Changes to a minibinder against a YCII-related domain-containing protein

The target was a YCII-related domain-containing protein from Solirubrobacterales.

Target sequence: MPSFLFSFRAPRDYAPTADTRADWNGFFQGLSPHLEDIGNPIFSRQSVGETGGATVLGGYTLINAGSLEEARELAAGCPLVTRGGGVEIGEITPLSEMPGATRAGSQTTTA

Starting binder sequence: MSKLEEVEMRLEILKNNSEYLKEFAKSIQIYINFLKNLLKKGKISDKELKERLKKFVEYEVKMAKSNNVEFDEDLKKVLKAVEKFINS

Predicted structure:
Amino acid sequence: MPSFLFSFRAPRDYAPTADTRADWNGFFQGLSPHLEDIGNPIFSRQSVGETGGATVLGGYTLINAGSLEEARELAAGCPLVTRGGGVEIGEITPLSEMPGATRAGSQTTTA
Amino acid sequence: MSKLEEVEMRLEILKNNSEYLKEFAKSIQIYINFLKNLLKKGKISDKELKERLKKFVEYEVKMAKSNNVEFDEDLKKVLKAVEKFINS
């Protein structure tokens, strides 16, 4: 079953409260059958290159779903969506499934 | 403040604290369920489960204290049971 990264994008002024905790608990309870890695919050951040925007990296979760659309539907319950943030969703492509791929760190240049 | 207003204020404080503790307990149970699934799948050991649970509970307690939450007797018993399990 495909894996997806949920990258949580928080507004810069996001502050956790008792109300946000309840919403996060409900969100993760709904994700429970799909959880590959419940993930971690991220509080310390730096950037190199262009990663800018109105939101910051606030955490991540890995999930399994049948499709990107299913993953999107699961992410719609994220508490950040109604609080000026959101979820950036990526389908994870294992390196073993990439045609012509070499190991991470290979710098082979073929035009 | 009237005596009735003080009663109403103290009831609201008690209610808000109680709701916080309810969600605190849910957060721990959700994390335990996740760790149990990893253990069942062979992705972590018993030792790793205890280490991750310890760190998670310590974080949750730190957050509760920063919100001036008072732990009731039932939650204190839960935290003692968690400590006992982690150290077993």
């Amino acid at each position: 079953m495909p894996s997806f990264l949920f990258s949580f994008r928080a507004p810069r002024d996001y502050a956790p409260t008792a109300d946000t905790r309840a919403d996060w608990n409900g969100f993760f309870q709904g994700l429970s059958p799909h959880l590959e890695d419940i993930g971690n919050p991220i509080f310390s951040r730096q950037s190199v290159g262009e990663t800018g925007g109105a939101t910051v990296l606030g955490g991540y979760t890995l999930i399994n779903a049948g499709s990107l659309e299913e993953a999107r539907e699961l992410a719609a319950g994220c508490p950040l969506v109604t609080r000026g943030g959101g979820v950036e969703i990526g389908e994870i492509t294992p390196l073993s499934e990439m045609p012509g791929a070499t190991r991470a760190g290979s710098q082979t240049t073929t035009a | 403040m009237s005596k009735l207003e003080e009663v109403e204020m103290r009831l609201e404080i008690l209610k808000n604290n109680s709701e916080y503790l309810k969600e605190f307990a849910k957060s721990i149970q959700i994390y335990i369920n996740f760790l149990k699934n990893l253990l069942k799948k062979g992705k972590i050991s018993d030792k790793e489960l205890k280490e991750r649970l310890k760190k998670f509970v310590e974080y949750e307690v730190k957050m509760a204290k920063s919100n001036n939450v008072e732990f009731d007797e039932d939650l204190k018993k839960v935290l003692k049971a968690v400590e006992k399990f982690i150290n077993s």

Every structure and binding outcome here came from computation rather than experiment.

Candidate 1. Tyr20Trp changed a residue in the binder's first helix that hydrogen-bonded to target Arg21. With this change, affinity was predicted to increase, and the candidate became the running best. The tryptophan gave up the hydrogen bond but lay against target Pro16, Thr17, Ala18 and Arg21, while binder Met63 gained contact with Pro16. The broader ring probably covered this junction of loop and helix more fully.

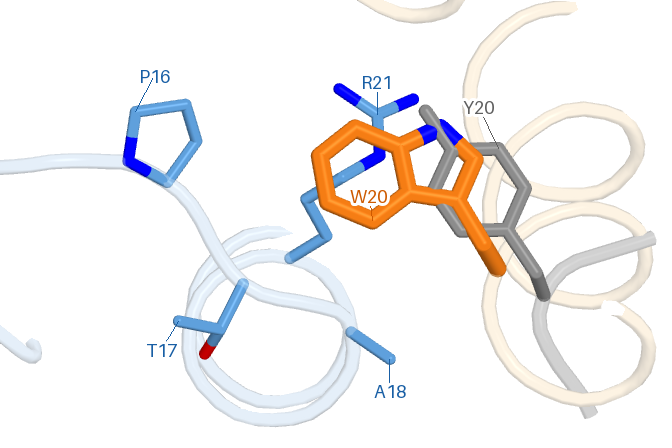
Tyr20Trp beside target Pro16, Thr17, Ala18 and Arg21, with the old side chain gray, the new one orange and target residues blue. Only one of the repeated predictions is pictured each time, with dashes for its possible hydrogen bonds; only those that persist from model to model count as bonds in the text.

Candidate 2. Trp20Tyr + Phe34Trp reverted position 20 and enlarged a first-helix ring that rested on target loop residues Leu35, Asp37 and Ile38. Scored against the target, the pair showed a loss in predicted affinity and was dropped. Trp34 added contact with target Glu36, but Tyr20 only grazed Arg21. Undoing the earlier gain could account for the loss, leaving the worth of Trp34 unknown.

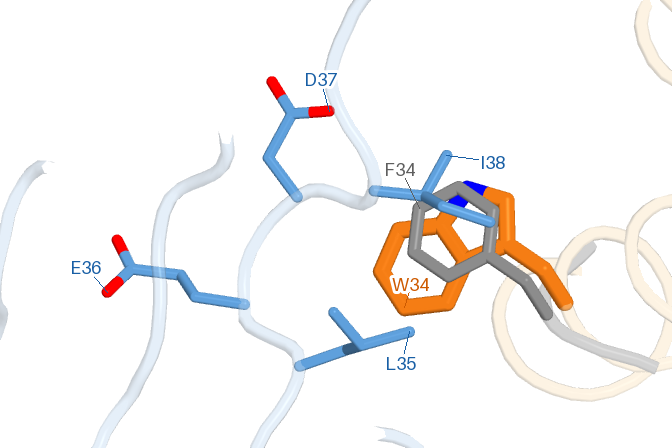
Phe34Trp with target Leu35, Glu36, Asp37 and Ile38.

Candidate 3. Phe24Gln replaced a first-helix ring that hardly reached target Arg21. I'd call it a predicted winner for binding, and it was carried forward. Gln24 settled against Arg21, suggesting that a slender, flexible side chain fitted beside the arginine better than a rigid aromatic ring.

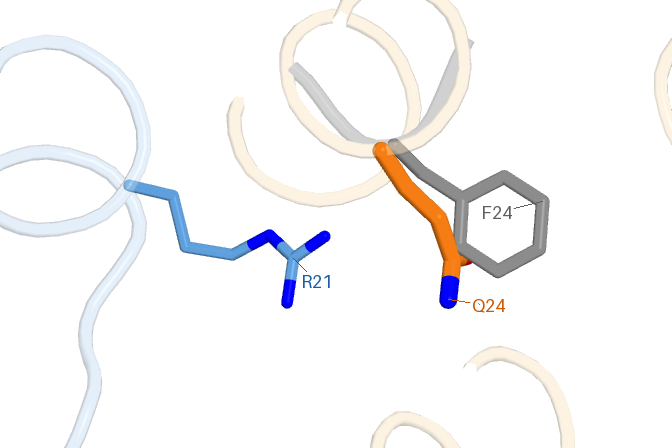
Phe24Gln with target Arg21.

Candidate 4. Glu23Gln removed the charge from a first-helix residue that lay against target Arg21 and Ala22 and hydrogen-bonded to Asn25 through both side chain and backbone. Against the running best, it was predicted to leave a poorer binder, so Glu23 stayed. Glutamine kept all those contacts, and binder Glu19 gained one with target Ala18, so the contacts did not explain the loss. A negative charge near Arg21 may have helped.

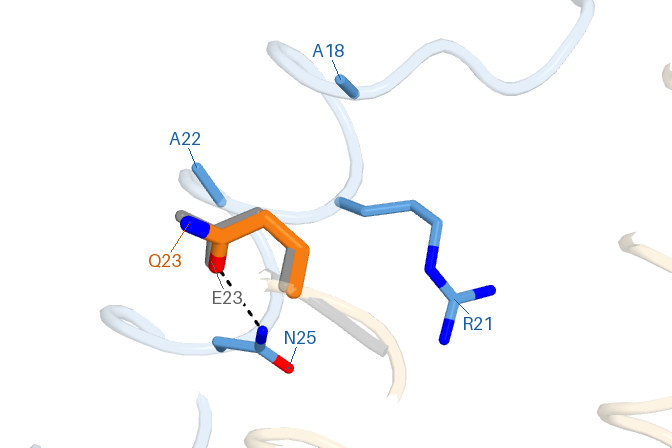
Glu23Gln with target Ala18, Arg21, Ala22 and Asn25.

Candidate 5. Tyr31His altered the first-helix residue resting on target Ile38. Affinity was expected to decrease with this change, and it was discarded. Histidine still touched Ile38, but its smaller, more polar ring was probably a poorer partner for that hydrocarbon side chain.

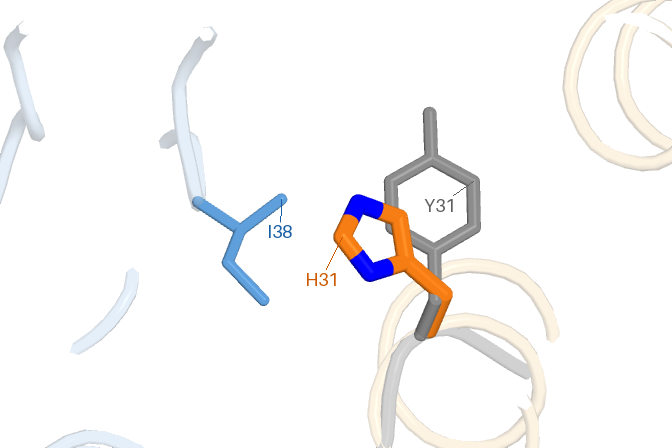
Tyr31His with target Ile38.

Candidate 6. Lys26Ile put a branched, nonpolar side chain in the first helix where lysine had just brushed target Asn25. Scored against the target, it gave about the same predicted affinity and was not adopted. Ile26 made fuller contact with Asn25, but binder Ser27 lost its hydrogen bonds to target Arg21 and Asn25. The two effects may have cancelled.

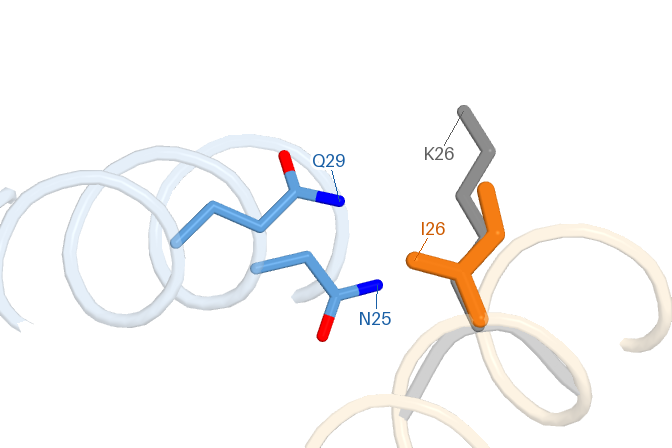
Lys26Ile with target Asn25 and Gln29.

Candidate 7. Phe34Tyr + Ser66Glu added a hydroxyl to the ring lying on target Leu35, Asp37 and Ile38, and changed a second-helix serine with no steady target contact. I'd call the pair a winner in the predictions, and both changes entered the running best. Tyr34 lost Leu35, stayed against Asp37 and Ile38, and hydrogen-bonded to the Ile38 backbone; Glu66 made no lasting contact. Loops often leave backbone groups free for such bonds, making this a plausible explanation, but neither change was tested alone.

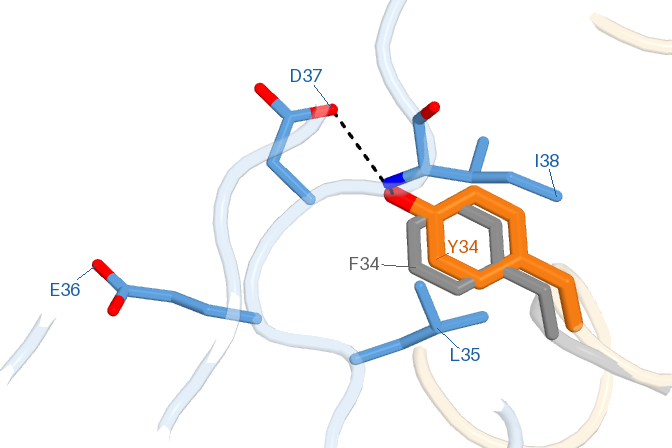
Phe34Tyr with target Leu35, Glu36, Asp37 and Ile38.

Candidate 8. Met9Lys + Glu23Gln changed a first-helix methionine with no steady target contact, along with the glutamate that met target Arg21, Ala22 and Asn25. Against the running best, the pair was predicted to leave binding about unchanged, and neither was kept. Lys9 stayed off the interface, Gln23 preserved the glutamate's contacts, and binder Trp20 regained a contact with target Ala18 that the running best lacked. Why the earlier cost of Gln23 did not show was unclear, since both Lys9 and the changes from candidate 7 were new to the comparison.

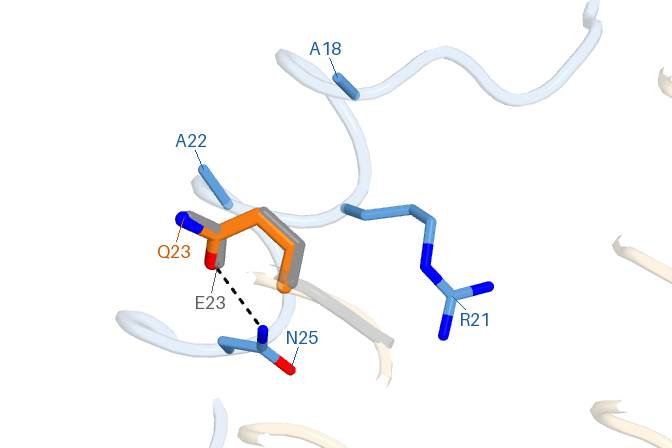
Glu23Gln with target Ala18, Arg21, Ala22 and Asn25.

Candidate 9. Glu23Gly removed the side chain that touched target Arg21 and Ala22 and bonded to Asn25. With this change, affinity was predicted to fall steeply, and the running best stood. Gly23 kept only the backbone hydrogen bond to Asn25. Binder Lys26 gained contact with Asn25, but Trp20 and Gln24 lost target Arg21, and Ile30 lost target Gln29. The missing side chain and glycine's tendency to loosen helices probably unsettled the whole binding face.

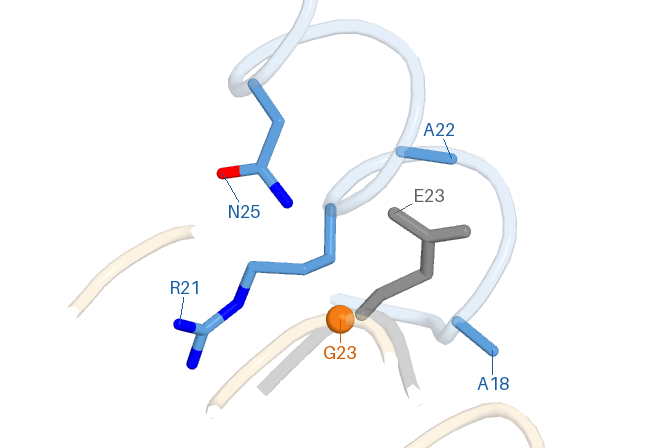
Glu23Gly with target Ala18, Arg21, Ala22 and Asn25.

Candidate 10. Glu23Gln + Lys26Ile combined changes at two residues facing target Asn25, the glutamate bonded to it and the lysine only skimming it. Scored against the target, the pair showed essentially no change in predicted affinity and was set aside. Gln23 retained the old contacts and Ile26 leaned on Asn25. Binder Glu19 and Trp20 gained target Ala18, while Gln24 lost Arg21, so contacts appeared to have been traded without net benefit.

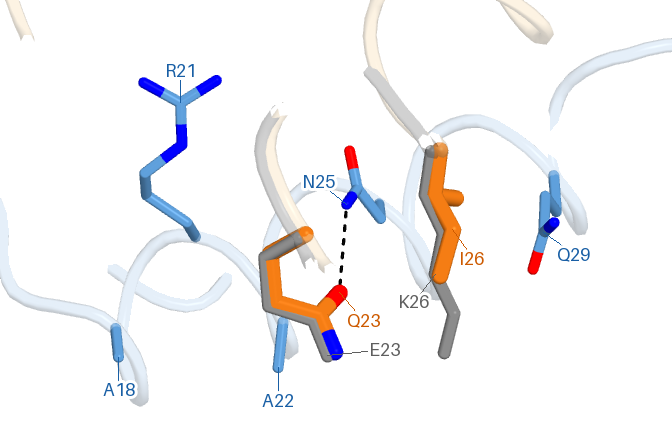
Glu23Gln + Lys26Ile with target Ala18, Arg21, Ala22, Asn25 and Gln29.

Candidate 11. Asn37Glu added a charge late in the binder's first helix, where the asparagine had no steady target contact. I'd call it neutral for predicted binding, and it was not retained. The glutamate found no partner either, presumably because it sat too far from the target.

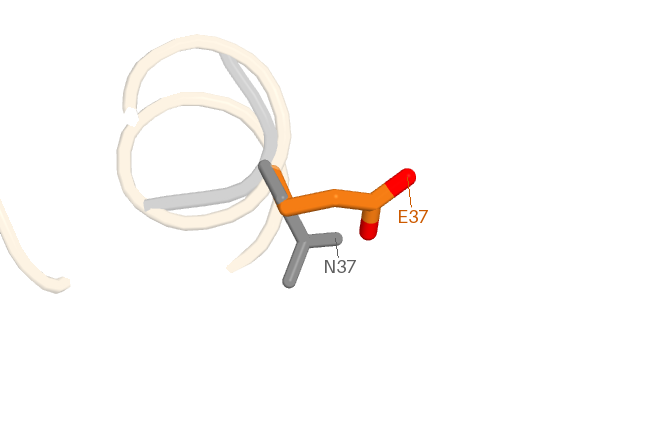
Asn37Glu, with no target residue near enough to be drawn.

Candidate 12. Gln24Met replaced the glutamine resting on target Arg21 with a nonpolar side chain of similar length. Against the running best, it was predicted to leave a roughly equal binder, and Gln24 stayed. Met24 only brushed Arg21, and binder Ser27 lost its hydrogen bonds to target Arg21 and Asn25. The contacts did not explain the tie, but it suggested that flexibility mattered more here than polarity.

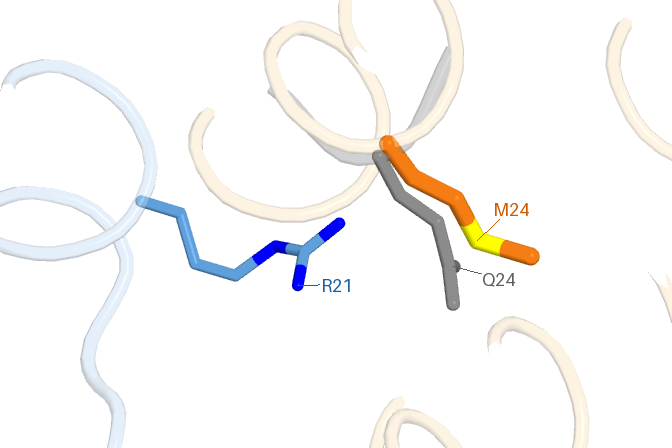
Gln24Met with target Arg21.

Candidate 13. Glu23Pro + Ile30Leu changed the glutamate that met target Arg21, Ala22 and Asn25, and a first-helix isoleucine lying against target Asn25 and Gln29. With both in place, affinity was expected to drop sharply, and the pair was discarded. The complex could not be modelled reliably enough to assign contacts. Proline lacks a backbone NH and tends to disrupt helices, making it the likelier cause, though Leu30 was never tested separately.

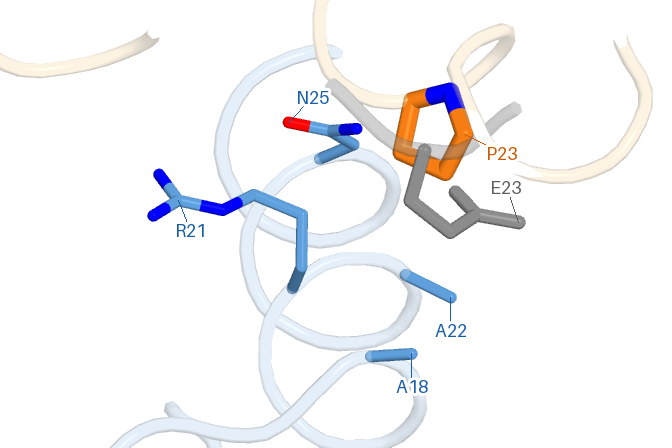
Glu23Pro with target Ala18, Arg21, Ala22 and Asn25.

Candidate 14. Glu23Thr shortened the side chain that reached past target Arg21 and Ala22 to bond with Asn25. Scored against the target, it showed a predicted loss in affinity and was dropped. Thr23 touched Ala18, Arg21 and Ala22 and hydrogen-bonded to Arg21, but held Asn25 only through the backbone. Binder Lys26 gained Asn25, while Gln24 lost Arg21 and Ile30 lost target Gln29. Threonine was probably too short to do the glutamate's job.

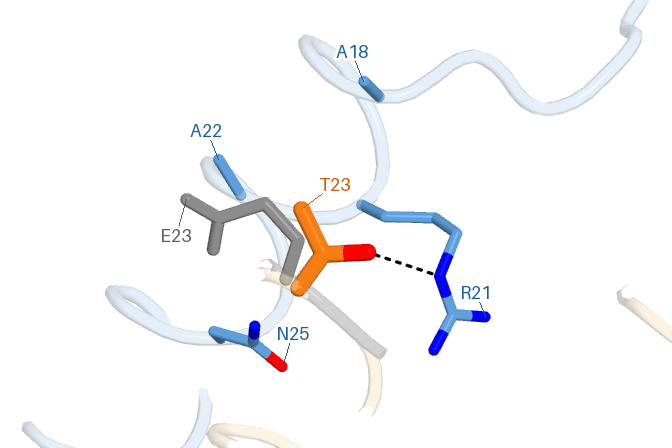
Glu23Thr with target Ala18, Arg21, Ala22 and Asn25.

Candidate 15. Lys26Pro changed the mid-helix lysine that made only glancing contact with target Asn25. I'd call it a predicted loser for binding, and Lys26 remained. Pro26 skimmed Asn25 just as lightly, yet binder Trp20 lost target Pro16, Thr17 and Arg21. Since isoleucine had been tolerated here, the likely problem was a distorted helix that displaced the tryptophan.

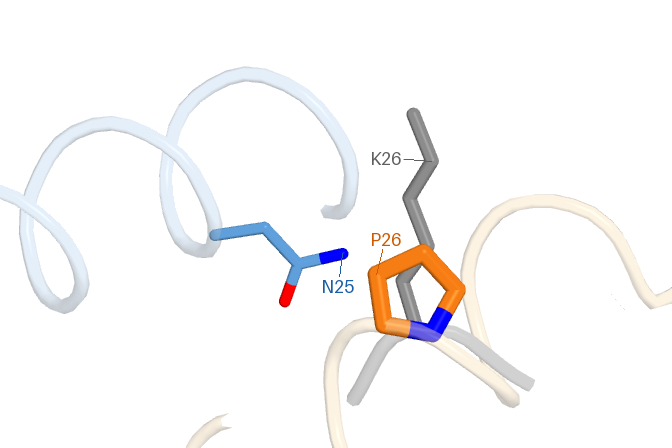
Lys26Pro with target Asn25.

Candidate 16. Ile30Thr put a smaller, polar residue in place of the isoleucine lying against target Asn25 and Gln29. Against the running best, it was predicted to leave a much poorer binder and was rejected. Thr30 lost Asn25 and scarcely reached Gln29, and binder Gln24 lost target Arg21. Although Asn25 and Gln29 are polar, this stretch of target helix seemed to need nonpolar bulk against it.

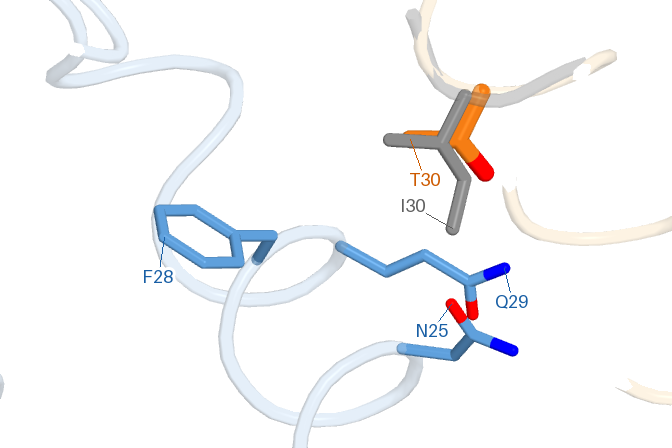
Ile30Thr with target Asn25, Phe28 and Gln29.

Candidate 17. Trp20Phe shrank the ring covering target Pro16, Thr17 and Arg21. With this change, affinity was predicted to decrease greatly, and Trp20 stayed. Phe20 held no steady target contact. Binder Gln24 also lost Arg21, and in the second helix Tyr59 lost target Pro41 and Met63 lost Pro16. Phenylalanine had neither tryptophan's breadth nor tyrosine's hydroxyl, and probably left this end of the interface unanchored.

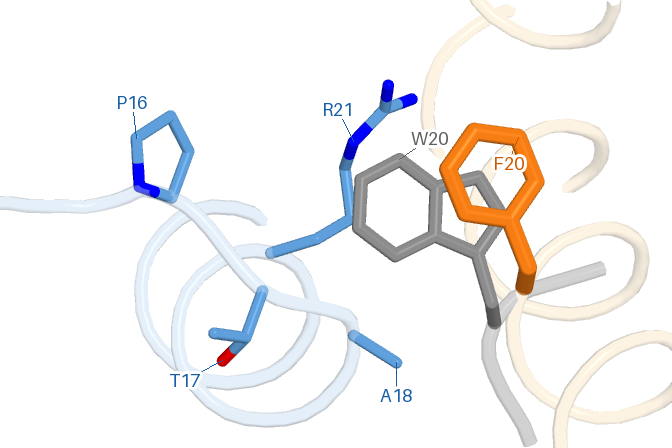
Trp20Phe with target Pro16, Thr17, Ala18 and Arg21.

The best design overall was candidate 7, carrying Tyr20Trp + Phe24Gln + Phe34Tyr + Ser66Glu. Its predicted binding was far better than the starting design's, and its interface was modelled with confidence.

Final binder sequence: MSKLEEVEMRLEILKNNSEWLKEQAKSIQIYINYLKNLLKKGKISDKELKERLKKFVEYEVKMAKENNVEFDEDLKKVLKAVEKFINS

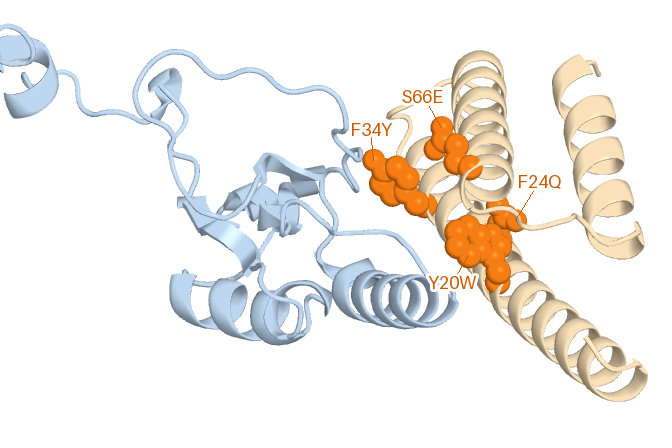
The final complex, with the target pale blue, the binder pale orange and side chains that differ from the start shown as orange spheres.

The predictions favored a binder whose first helix lay along the target helix bearing Arg21 and Asn25 and reached the loops at either side. Position 20 did best with tryptophan's broad ring over target Pro16, Thr17 and Arg21. Position 23 favored a long polar side chain that bonded to target Asn25, with glutamate the safer choice over glutamine. Position 24 suited flexible glutamine or methionine, and position 30 favored isoleucine's nonpolar bulk against target Asn25 and Gln29. Tyrosines at 31 and 34 covered target Ile38, the latter also bonding to its backbone, although Tyr34 was only assessed together with Glu66.

Other contacts in the final model were never tested directly. Binder Ser27 hydrogen-bonded to target Arg21 and Asn25. From the second helix, Tyr59 lay against target Pro41 and Phe43, Glu60 formed a salt bridge with Arg21, and Met63 touched Pro16.

The predictions argued against smaller side chains at binder positions 20, 23, 30 and 31, against phenylalanine at 24, and against glycine or proline in the middle of the binding helix. Isoleucine at 26 and glutamate at 37 offered no computed benefit.